The binder covers a helix and a neighbouring loop on a DUF2188 domain-containing protein from the Burkholderia cepacia complex, a surface that mixes charged and nonpolar side chains.

Target sequence: MDHDSFRVGDHEYRFNAVPLTDGGWTTSIVHIDHGKFPPNEQRVDGSKRFATEDDARAHAEVMAHDLAKRQLDETHE

Starting minibinder, 86 residues: MLELFLRLAQEVFRELVEDRDEEETVRFFASAYDDPIIRAAIVRMFERRARRYAPDEEAVRRMVRLFEEILERKMAEEKREWERAQ

All structures and binding effects described here are computed predictions, not laboratory measurements. Each candidate makes swaps in the parent sequence, the best binder so far. Swapped residues belong to the binder, and the partners they touch belong to the target.

What happens with I37E and I38L, when both isoleucines, in the binder's third helix, rest against target His65?

The candidate outperforms the starting design in silico and becomes the parent sequence. Both new residues keep the His65 contact, and Leu38 also reaches target Val62. The added nonpolar contact may explain the gain, though neither swap is tested alone.

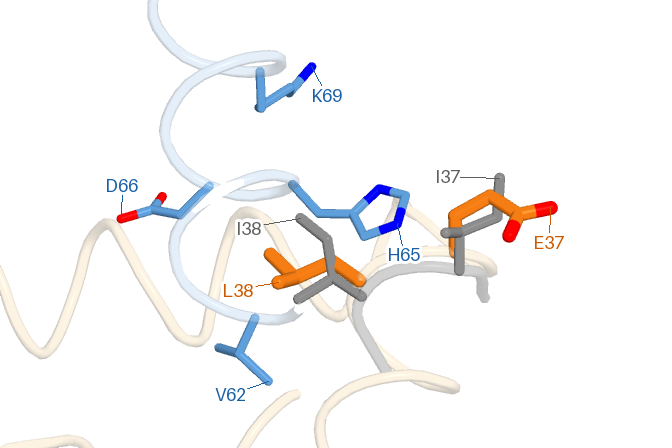
I38L and I37E near target Val62, His65, Asp66 and Lys69, with old side chains gray, new ones orange and target residues blue. Dashes in these pictures mark polar contacts in a single prediction; a bond that most other predictions lack is treated as absent in the text.

How do E15S, E24S and R49N fare? Glu15 makes a backbone hydrogen bond with target Lys48, while Glu24 and Arg49 form salt bridges with Arg70 and Asp55, respectively.

Together they are predicted to weaken binding greatly. Ser15 shifts its backbone bond to His59 and binder Leu16 meets Val62, but Ser24 has no lasting partner and Asn49 only grazes Asp55. The lost salt bridges probably outweigh the gains.

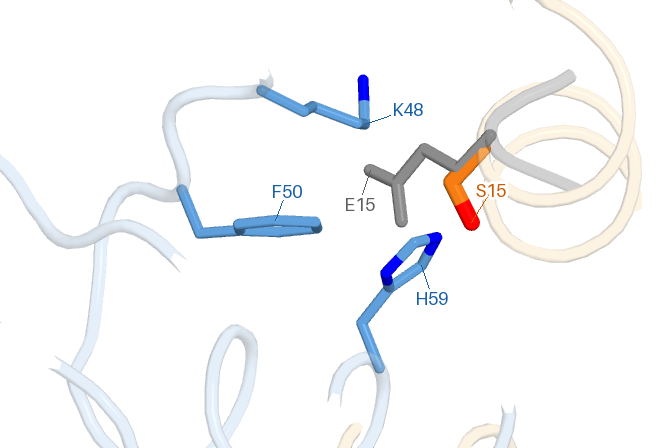
E15S beside target Lys48, Phe50 and His59.

What follows from D19E and M45S? Loop residue Asp19 pairs with target Lys48, and Met45, in the third helix, lies across Ala58, His59 and Val62.

This pair underperforms in silico. Glu19 trades the salt bridge for a hydrogen bond to Ser47, and Ser45 scarcely reaches Ala58. Serine seems too small to cover the patch that methionine spans.

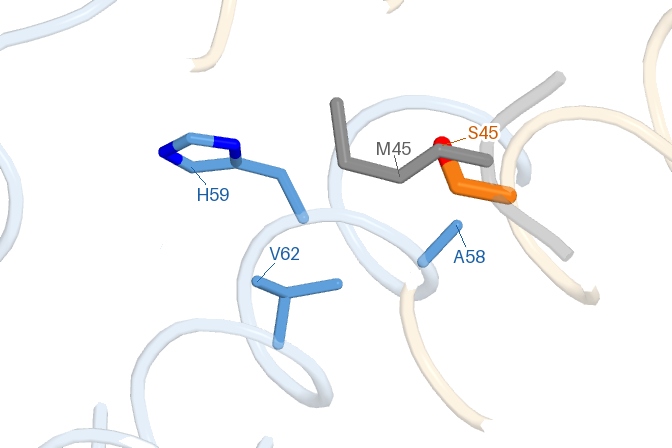
M45S opposite target Ala58, His59 and Val62.

What if M45L comes with F28Y and S31A in the second helix? Met45 spans that same patch, Phe28 sits against target Val62 and Asp66, and Ser31 touches Lys69.

The candidate underperforms severely in silico and cannot be placed reliably on the target. Disturbed packing around Val62 is plausible, but there are no dependable contacts to confirm it.

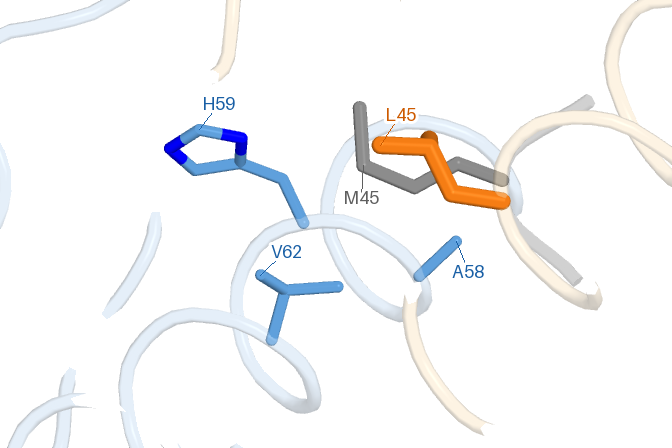
M45L with target Ala58, His59 and Val62.

How does the parent sequence respond to E15D, E18S and D34E? Glu15 in the first helix and Glu18 in the following loop both engage target Lys48, the latter by a salt bridge, while Asp34 has no stable partner.

These swaps are predicted to strengthen binding and are carried forward. Asp15 settles against Phe50, Ser18 hydrogen-bonds to Lys48, Glu34 brushes Lys69, and binder Asp19 gains a hydrogen bond to Ser47. Shorter side chains at 15 and 18 may fit the target's loop more closely.

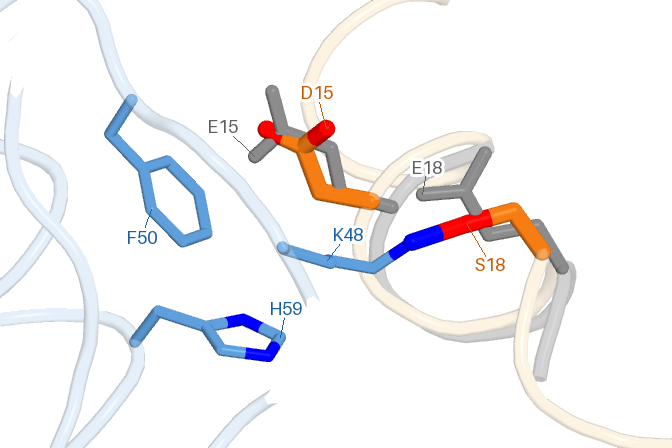
E15D and E18S near target Lys48, Phe50 and His59.

What do R14I and D35N do, given that Arg14 only skims target Lys48 and Asp35 only skims His65 and Lys69?

Predicted binding is essentially unchanged, so the parent sequence stays. Both new residues remain marginal, which may be why their chemistry matters little. Elsewhere, binder Asp15 gains contact with Lys48 as Asp19 loses its salt bridge.

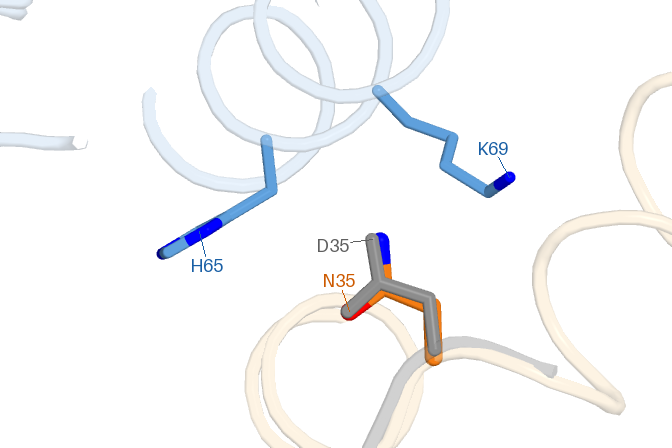
D35N beside target His65 and Lys69.

What comes of L16M, R27G and R49H? Leu16 lightly touches target Val62, Arg27 in the second helix pairs with Asp66 while lying against the like-charged Arg70, and Arg49 pairs with Asp55.

The combination is predicted to weaken binding sharply, and no trustworthy bound arrangement emerges. Neither glycine nor a mostly neutral histidine is likely to replace an arginine salt bridge, and glycine may also loosen the helix.

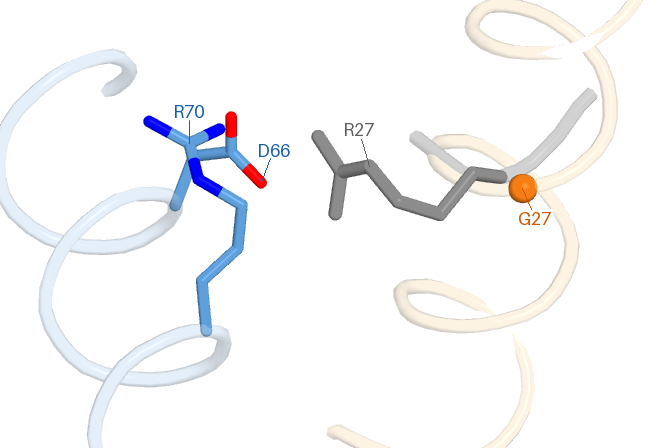
R27G opposite target Asp66 and Arg70.

Where do L16W, F28N and L38E lead? Leu16 grazes target Val62, Phe28 contacts Val62 and Asp66, and Leu38 touches both of those and His65.

In silico the candidate underperforms badly, with its position on the target unresolved. Surrounding a valine with an amide and a carboxylate probably spoils a hydrophobic contact, and tryptophan may add crowding.

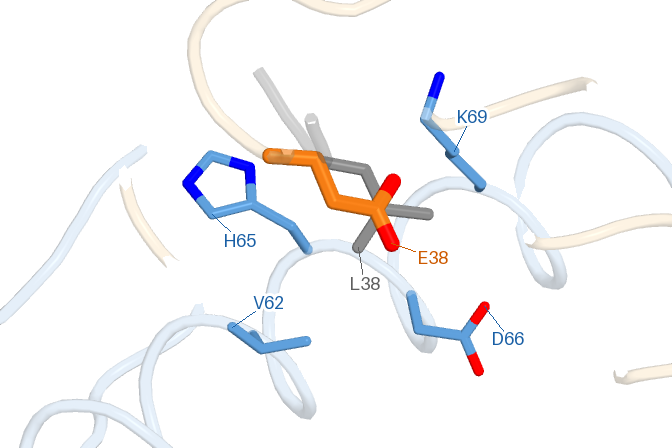
L38E among target Val62, His65, Asp66 and Lys69.

What is the effect of S18T, F28M and R48S? Ser18 hydrogen-bonds to target Lys48, Phe28 covers Val62 and Asp66, and Arg48 in the third helix touches Ala58 and holds Asp54 by a salt bridge and a backbone hydrogen bond.

The swaps are predicted to weaken binding substantially. Thr18 hardly reaches Lys48, Met28 makes no persistent contact, and binder Asp19 lets go of the target's loop. Ser48 touches Asp54 and hydrogen-bonds to Asp55, apparently too little to offset the missing ring and charge pairs.

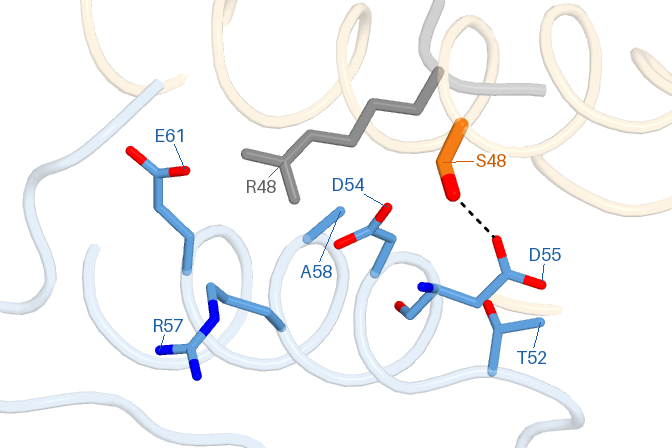
R48S near target Asp54, Asp55 and Ala58.

How about D15Y and R49K, where Asp15 lies against target Phe50 and Arg49 both leans on and pairs with Asp55?

This candidate underperforms the parent sequence in silico. Tyr15 touches Lys48 as well as Phe50, and Lys49 keeps the salt bridge without the close packing. Charge alone may not suffice at 49, although losing the acid at 15 could also matter.

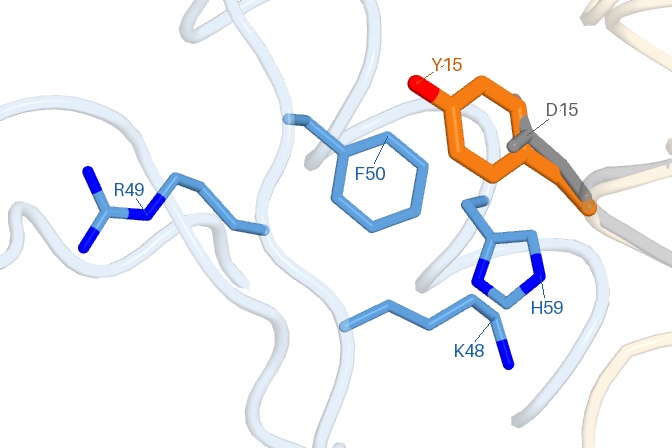
D15Y beside target Lys48, Phe50 and His59.

What results from R27Q, R44E and R48H, when these arginines form salt bridges with target Asp66, Glu61 and Asp54, respectively?

The trio underperforms by a wide margin in silico. Gln27 disengages, His48 touches Asp54 without a salt bridge, and Glu44 puts a negative charge beside Glu61. Lost attraction and new repulsion along the target's acidic helix are the likely causes.

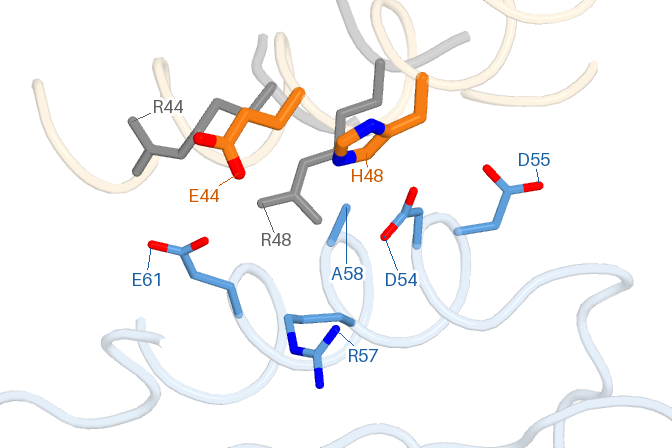
R48H and R44E facing target Asp54, Ala58 and Glu61.

What do D19W and F28Y bring? Asp19 engages target Ser47 and Lys48, while Phe28 rests on Val62 and Asp66.

They are predicted to weaken binding greatly, leaving no credible model of the complex. Tryptophan cannot pair with lysine as aspartate does, and tyrosine's hydroxyl may fit poorly near Val62. Both candidates with F28Y end this way, though each has other swaps.

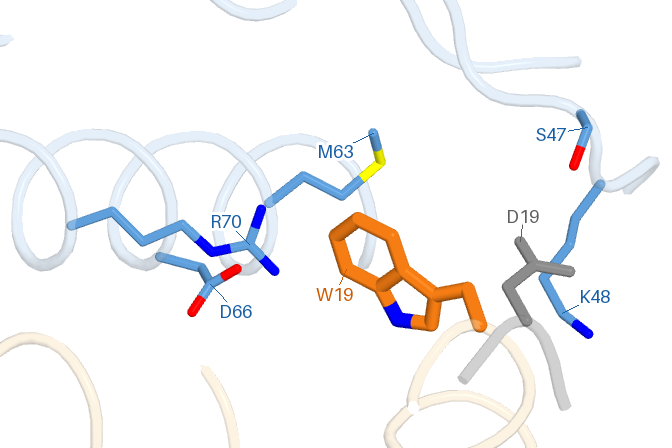
D19W with target Ser47, Lys48, Met63 and Asp66.

And if D19Y joins M45L? Asp19 holds target Ser47 and Lys48, and Met45 stretches over Ala58, His59 and Val62.

In silico, the pair underperforms. Tyr19 turns to hydrogen-bond with His59, while binder Asp15 takes over the Lys48 salt bridge. Leu45 keeps Ala58 and Val62 but misses His59, suggesting that a branched side chain follows this surface less well than flexible methionine.

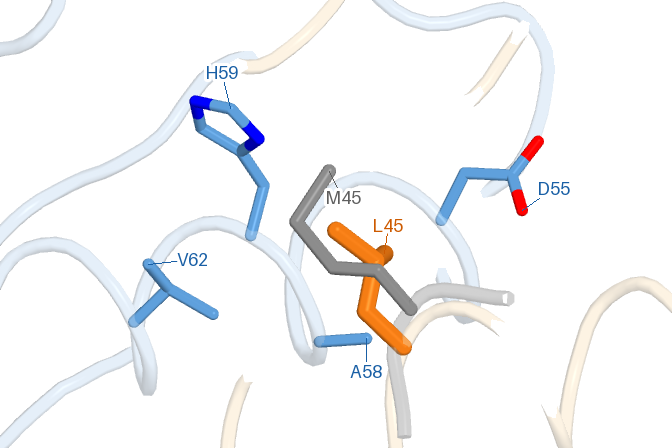
M45L near target Asp55, Ala58, His59 and Val62.

How do R20F, D35E and R52Q compare with the parent sequence? Loop residue Arg20 pairs with target Asp66, Asp35 skims His65 and Lys69, and Arg52 in the third helix pairs with Asp55.

The candidate outperforms it in silico and takes its place. Phe20 brushes Met63 and Asp66, Glu35 lies against Lys69, and Gln52 hydrogen-bonds to Asp55. Binder Leu16 now presses on Val62, and Phe28 reaches Met63. Better nonpolar packing may outweigh the lost salt bridges, especially as binder Arg27 and Arg49 still pair with Asp66 and Asp55.

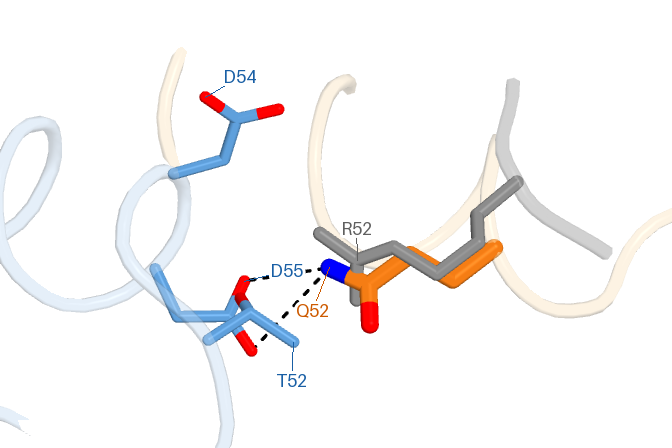
R52Q beside target Thr52, Asp54 and Asp55.

What changes with D15N, F28W and M45K? Asp15 contacts target Phe50 and His59, Phe28 covers Val62, Met63 and Asp66, and Met45 covers Ala58, His59 and Val62.

This set is predicted to weaken binding markedly. Asn15 keeps only glancing contacts, Trp28 hydrogen-bonds to Asp66 but leaves Val62 and Met63, and binder Arg27 loses its salt bridge. Lys45 hydrogen-bonds to His59 yet brings a charge to Ala58 and Val62, which probably suits them poorly.

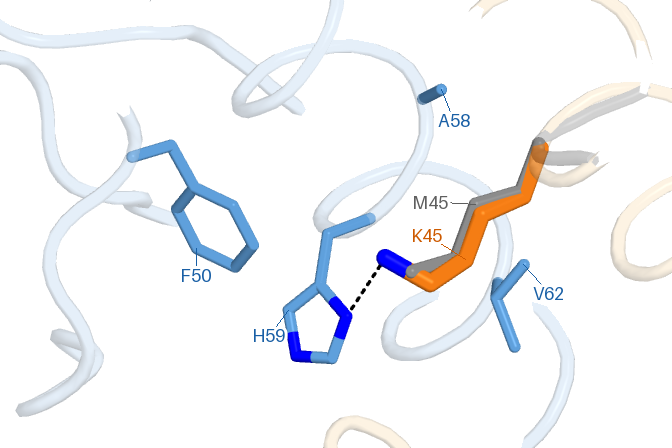
M45K with target Phe50, Ala58, His59 and Val62.

What of F20E and R49Q, where Phe20 lightly touches target Met63 and Asp66, and Arg49 pairs with Asp55?

The candidate underperforms in silico. Glu20 finds no steady partner, Gln49 offers Asp55 only a hydrogen bond, and binder Ser18 and Asp19 lose their bonds to the target's loop. A more negative binder is probably a poorer match for this acidic helix.

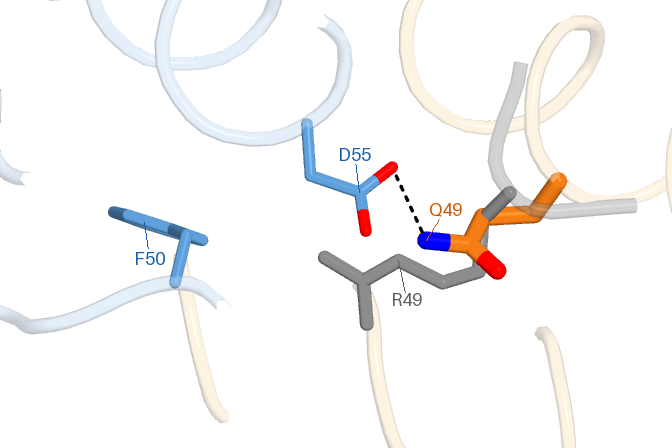
R49Q near target Phe50 and Asp55.

The best design overall carries E15D, E18S, R20F, D34E, D35E, I37E, I38L and R52Q. It far outperforms the start in silico, and its interface is predicted with confidence.

Final sequence: MLELFLRLAQEVFRDLVSDFDEEETVRFFASAYEEPELRAAIVRMFERRARQYAPDEEAVRRMVRLFEEILERKMAEEKREWERAQ

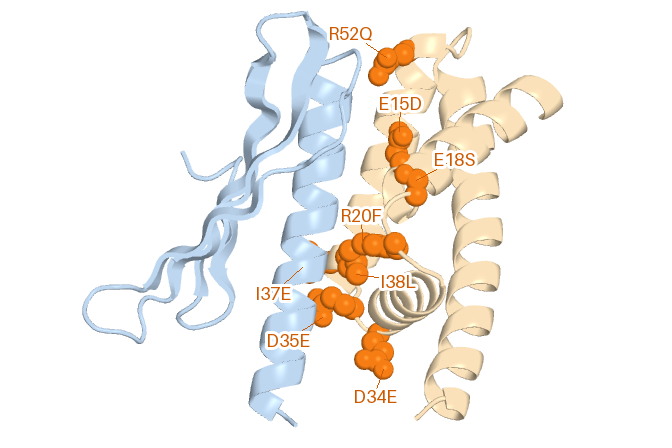
The final complex, with the target pale blue, the binder pale orange and side chains that differ from the start as orange spheres.

Because the swaps come in groups, preferences at single positions are inferences. The predictions favor a nonpolar cluster around target Val62, built from binder Leu16, Phe28, Leu38, Ala41, Ile42 and Met45. Around it they favor arginines at binder positions 27, 44 and 49, facing target Asp66, Glu61 and Asp55, and probably at 48 too. Short polar residues (binder Asp15, Ser18 and Asp19) suit the target loop from Ser47 to Phe50, while glutamates at binder 34 and 35 suit target Lys69. Binder positions 20 and 52 can do without arginine. The predictions argue against replacing Phe28 or Met45, even with similar residues, and against putting charge in the nonpolar cluster, enlarging Asp19, or removing the arginines that remain along the target's acidic helix.